User: What surface of the target does this nanobody cover?

Expert: It covers several strands and neighbouring loops of a DUF7683 domain-containing protein from Cyanobacteriota, a patch that mixes acidic and aromatic side chains. Every effect on binding here is a structure prediction model's assessment of the interface, so both structures and outcomes are computed, not measured.

User: These are the starting sequences, numbered sequentially along each chain with no antibody scheme.

Target: MITHQPLVQRVIRWYDKYGDDFIGEKVLEDVNLSHLQSLFKVESINPMYDCYLIECTEQKKYLENTFSLEIYTDLYDYFIECDAI

Nanobody: DVQLVESGGGLVNPGGSLRLSCAASGRTKRIKVMGWFRQAPGKEREFVVAIDRNGNTLDAVSLEGRFTISRDNAKNTVYLQINSLRPEDTAVYYCASARRFVFDAEEFEEYIDYWGQGTLVTVSS

How do they meet?

Expert: In the nanobody's CDR1, Arg27 and Lys32 form salt bridges, Thr28 makes hydrogen bonds, and Lys29 and Arg30 lie against the target's Tyr15. From CDR3, Arg100, Phe101 and Phe103 rest on the surface formed by the target's Pro6, Val8, Tyr49, Asp50 and Cys82 to Ala84. Each candidate is compared with the parent sequence, meaning the best design so far.

User: What happens with the replacements K29Y and V102G?

Expert: Lys29 lies against the target's Tyr15 and Asp20, while Val102 in CDR3 has no consistent contact. Predicted affinity falls. The model cannot place this candidate reliably, and either replacement could be responsible.

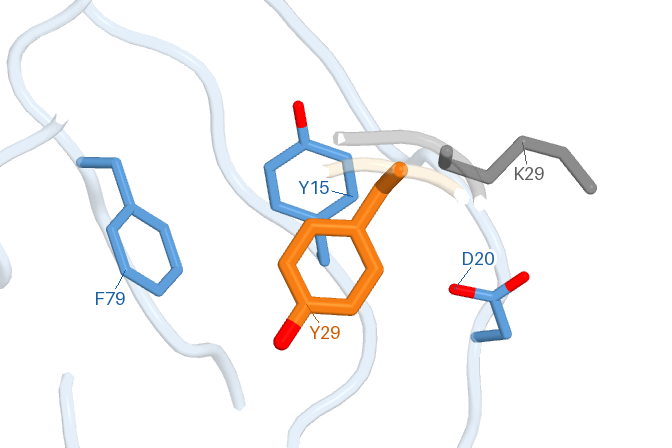
K29Y is overlaid on the parent's pose near Tyr15, Asp20 and Phe79, with the old side chain gray, the new one orange and target residues blue. Each close-up shows one of several predicted models, with close polar atoms joined by dashes; a bond that most other predictions lack is treated as absent in the text.

User: And K29F with F101S?

Expert: Besides Lys29, this changes Phe101, which sits against the target's Val8, Tyr49, Cys82, Asp83 and Ala84. Predicted affinity holds about level, and the parent sequence stays. The pose is uncertain, and contacts do not explain why losing that ring costs so little here.

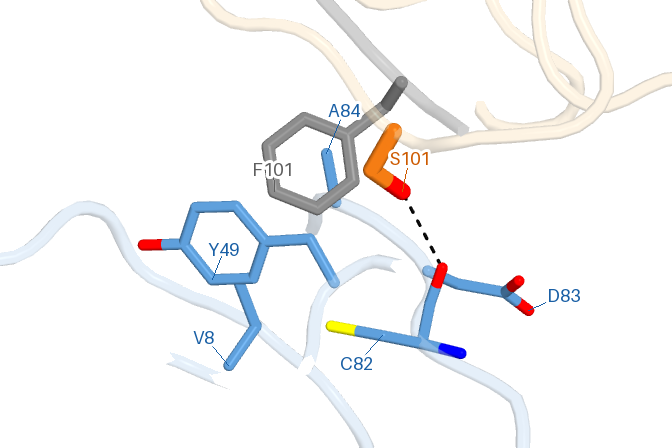
F101S is shown with the target's Val8, Tyr49, Cys82, Asp83 and Ala84.

User: What about K29R alone?

Expert: This keeps the positive charge beside the target's Tyr15 and Asp20. Predicted affinity drops, with no dependable pose. Charge alone seems insufficient, and lysine's slimmer tip may matter.

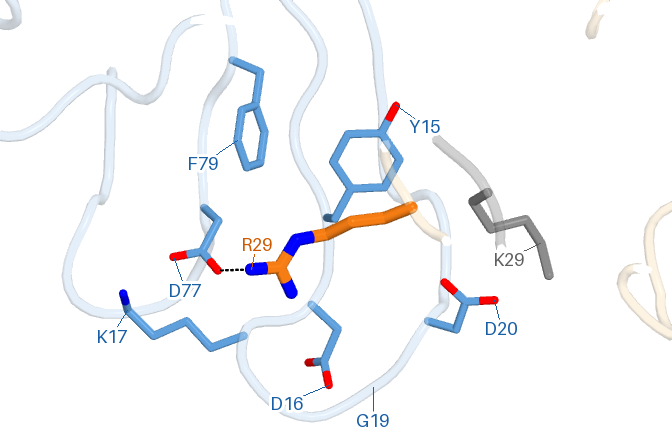
K29R appears among the target's Tyr15, Asp16, Asp20, Asp77 and Phe79.

User: Suppose R27H, K29L and R30K come together.

Expert: Arg27 pairs with the target's Asp77, Lys29 touches Tyr15 and Asp20, and Arg30 leans on Tyr15 and Phe79. The result is a fall in predicted affinity. No clear pose emerges. Reducing CDR1's positive charge near acidic residues may hurt, but the replacements cannot be separated.

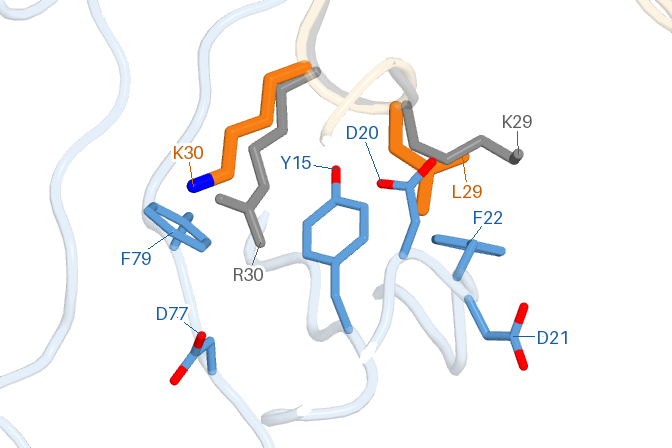
K29L and R30K are overlaid on the parent's pose near the target's Tyr15, Asp20, Asp77 and Phe79.

User: How does R30G fare with R99T?

Expert: Arg30 rests on the target's Tyr15 and Phe79, and Arg99 in CDR3 just grazes Asp50 and Cys51. Predicted affinity falls for the pair. With the placement unresolved, neither replacement can take the blame individually.

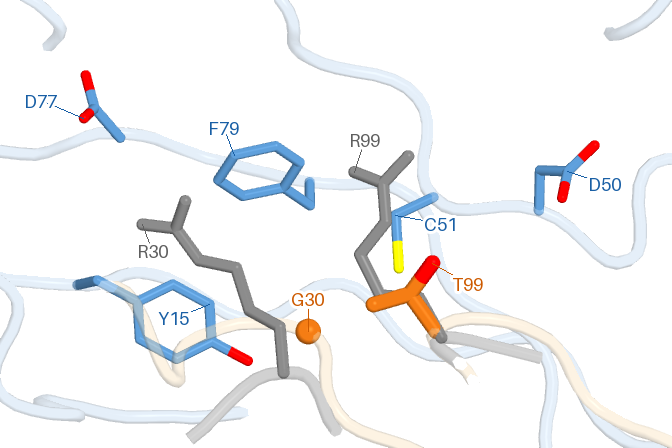
R30G and R99T are shown with the target's Tyr15, Asp50, Cys51 and Phe79.

User: What does T28N do?

Expert: Thr28 hydrogen-bonds to the target's Asp20 through both backbone and side chain. Predicted affinity is essentially unchanged, so the parent sequence stands. Asparagine is also small and polar and might serve similarly, though the pose is too uncertain to tell.

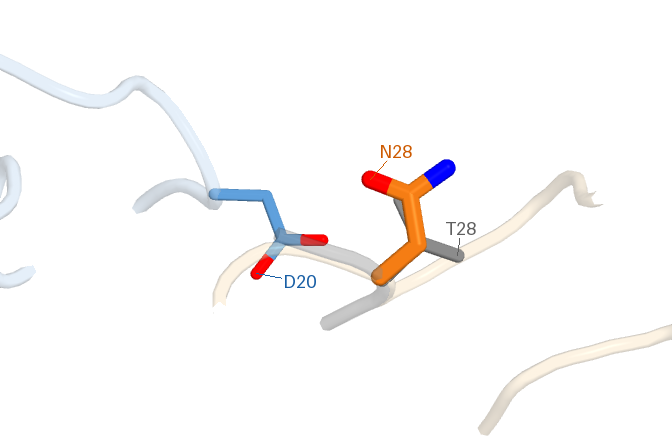
T28N is shown beside the target's Asp20.

User: And K29Y combined with R100L?

Expert: Lys29 meets the target's Tyr15 and Asp20, and Arg100 meets Tyr49 and Asp50. Predicted affinity goes down, and the model settles on no reliable arrangement. Each replacement removes a positive charge near an aspartate, which could be the cost.

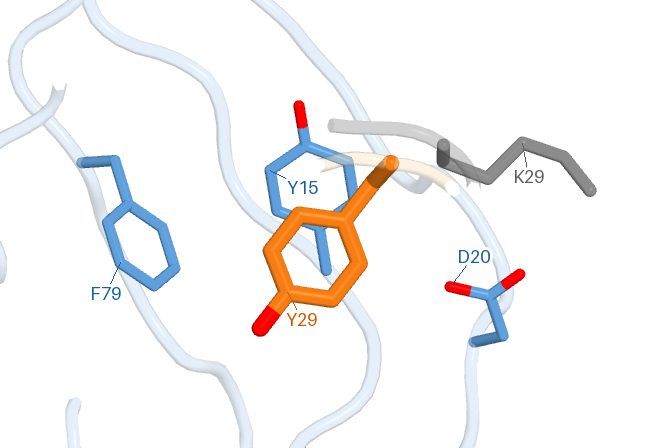
K29Y is overlaid on the parent's pose beside the target's Tyr15, Asp20 and Phe79.

User: What about a larger ring, F101W?

Expert: Phe101 occupies the patch made by the target's Val8, Tyr49 and Cys82 to Ala84. With tryptophan, predicted affinity falls. The pose is doubtful, but the bulkier ring may suit that space less well.

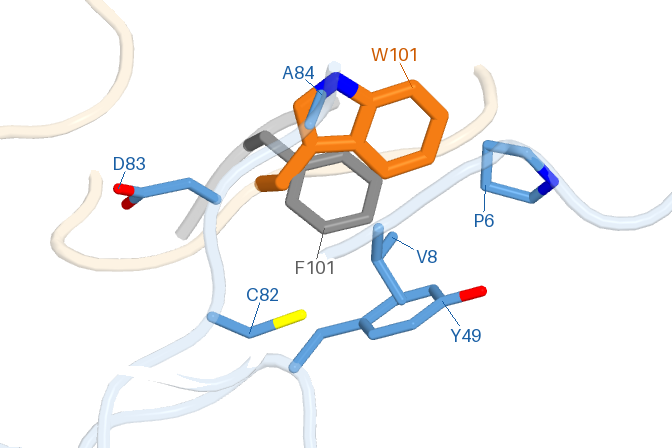
F101W is shown among the target's Pro6, Val8, Tyr49 and Cys82 to Ala84.

User: How about T28Y and R100N?

Expert: Thr28 bonds to the target's Asp20, and Arg100 lies along Tyr49 and Asp50. This candidate's predicted affinity falls below the parent's. It has no trustworthy pose, and either added bulk in CDR1 or lost charge in CDR3 could matter.

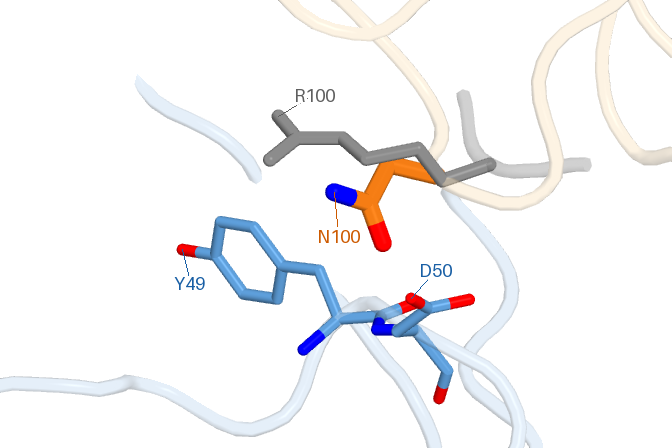
R100N is shown with the target's Tyr49 and Asp50.

User: What if R27K accompanies F101W?

Expert: Arg27 makes the salt bridge to the target's Asp77, and Phe101 covers the patch around Val8 and Tyr49. Predicted affinity declines, without a settled pose. F101W alone also lowers the prediction, so this says little about Lys27.

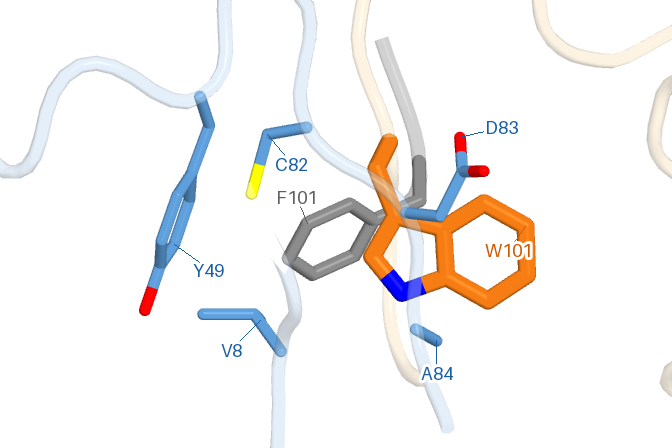
F101W appears with the target's Val8, Tyr49 and Cys82 to Ala84.

User: And R100L by itself?

Expert: Arg100 touches the target's Tyr49 and Asp50. Leucine makes predicted affinity fall. Although the pose is unreliable, this isolates the position: arginine probably suits an aromatic ring next to an acid better than a shorter, purely hydrophobic side chain does.

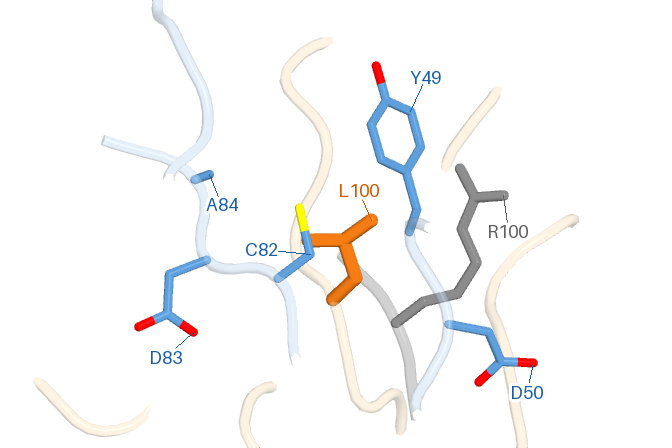
R100L is shown near the target's Tyr49, Asp50 and Cys82 to Ala84.

User: What comes of T28V, R100K and F101T?

Expert: Thr28 bonds to the target's Asp20, Arg100 contacts Tyr49 and Asp50, and Phe101 covers the patch around Val8. Predicted affinity falls, and the placement is unclear. Keeping a positive charge at position 100 does not protect this combination, which also loses a hydroxyl and a ring.

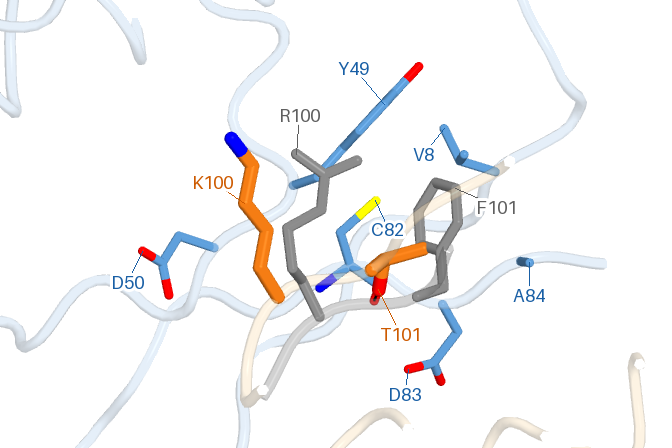
F101T and R100K are shown with the target's Val8, Tyr49, Asp50 and Cys82 to Ala84.

User: What about R30S, F101R and F103Y?

Expert: Arg30 touches the target's Tyr15 and Phe79, Phe101 the Val8 patch, and Phe103 Pro6. Together they bring predicted affinity down. Making CDR3 more polar against a largely nonpolar surface may be unfavorable, though there is no firm pose to support that.

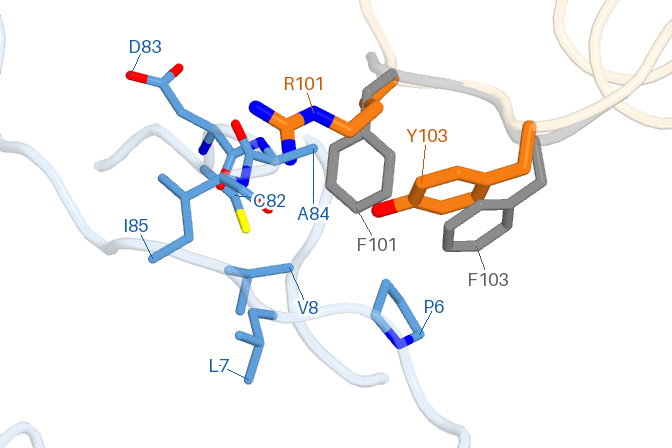
F101R and F103Y are overlaid on the parent's pose near the target's Pro6, Val8, Asp83 and Ala84.

User: And R30G with N56R and Y111N?

Expert: Arg30 lies on the target's Tyr15 and Phe79, while Asn56 in CDR2 and Tyr111 in CDR3 have no consistent contacts. Predicted affinity rises, and this candidate becomes the parent sequence.

The pose shifts. Gly30 only brushes the target's Tyr15, Cys51 and Glu81, Arg56 reaches Ala84, and Asn111 makes no lasting contact. The nanobody's Lys29 stops resting on Asp20 and hydrogen-bonds to the backbones of Asp16, Lys17 and Gly19. Glycine may let CDR1 reseat, but R30G lowers the prediction when paired with R99T, so the credit belongs to the combination.

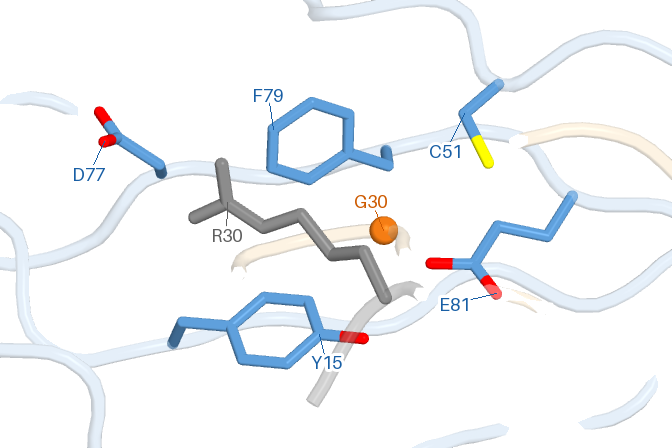
R30G is shown with the target's Tyr15, Cys51, Asp77, Phe79 and Glu81.

User: What does R100E do in this background?

Expert: Arg100 still lies against the target's Tyr49 and Asp50. Predicted affinity falls steeply, and the model no longer places the nanobody with confidence. Glutamate would put a negative charge beside Asp50, so repulsion probably adds to the loss of arginine's contact.

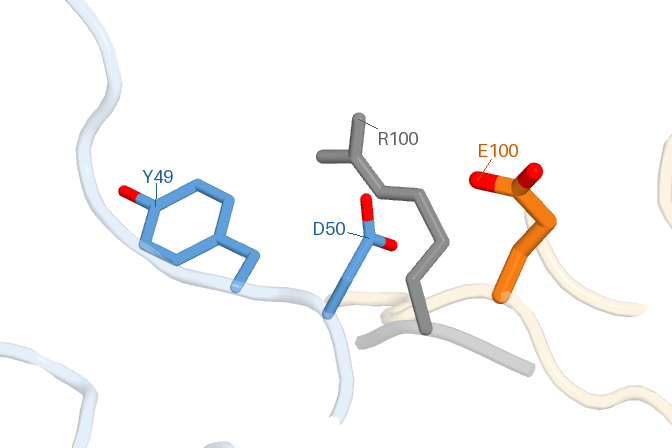
R100E is shown beside the target's Tyr49 and Asp50.

User: How about R99G and E107D?

Expert: Arg99 skims the target's Asp50 and Cys51, and Glu107 in CDR3 has no regular partner. Predicted affinity rises, so both are carried forward. Gly99 makes the same glancing contacts and Asp107 gains none, which leaves the gain unexplained. A change in loop flexibility is one possibility.

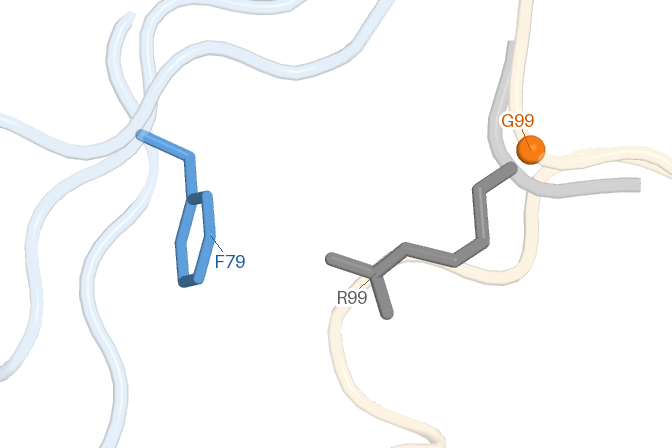
R99G is shown with the target's Phe79.

User: And R53Y?

Expert: Arg53 in CDR2 hydrogen-bonds to the target's Tyr15 but sits close to the target's Arg13, which has the same charge. This replacement raises predicted affinity and joins the parent sequence. Tyr53 now rests against Arg13. Trading repulsion for an aromatic ring, a good partner for arginine, probably outweighs the lost hydrogen bond.

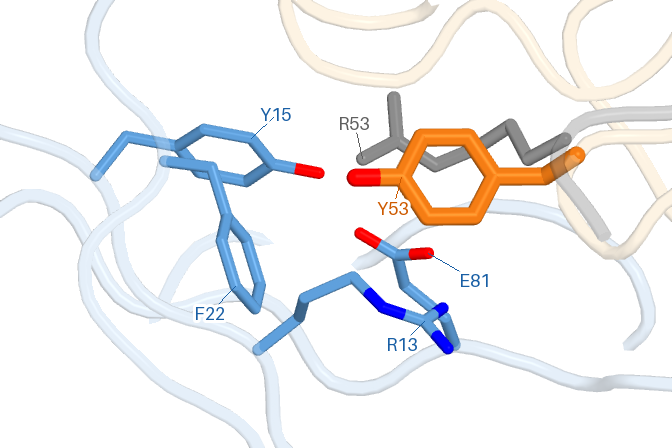
R53Y is shown with the target's Arg13, Tyr15, Phe22 and Glu81.

User: Which design is best overall?

Expert: It is the one carrying R30G, R53Y, N56R, R99G, E107D and Y111N. Its predicted affinity is far above the start's, and its interface is modelled with confidence.

Final sequence: DVQLVESGGGLVNPGGSLRLSCAASGRTKGIKVMGWFRQAPGKEREFVVAIDYNGRTLDAVSLEGRFTISRDNAKNTVYLQINSLRPEDTAVYYCASAGRFVFDAEDFEENIDYWGQGTLVTVSS

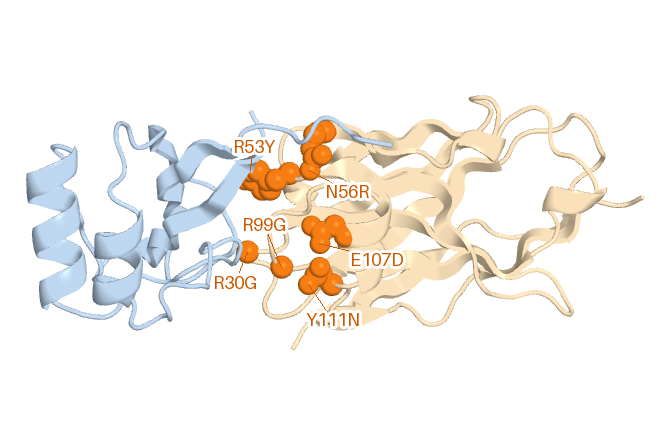
The whole final complex is shown with the target pale blue, the nanobody pale orange and the side chains that differ from the start as orange spheres.

User: So what does this target want from a binder?

Expert: The predictions favor positive side chains facing its acidic residues. The nanobody's Lys29 lies on Tyr15 and Phe79, bonds to the backbones of Asp16 and Gly19, and forms a salt bridge with Asp77. Lys32, never varied, pairs with Glu81 and Asp83 and bonds to the backbone of Cys82. Arg100 rests on Tyr49 and Asp50.

They also favor aromatic rings nearby. The nanobody's Phe101 covers Pro6, Val8, Tyr49 and Cys82 to Ala84, with a backbone hydrogen bond to Tyr49, although one candidate holds level without that ring. Phe103 meets Gln5, Pro6 and Tyr49. In CDR2, Tyr53 lies against Arg13, Asn54 bonds to Asp83, and Arg56 touches Ala84. Glycine at positions 30 and 99 is supported only in combination with other replacements.

On the binder, the predictions argue against arginine at 29 or 53, tryptophan at 101 and leucine at 100, and most strongly against glutamate at 100, beside the target's Asp50.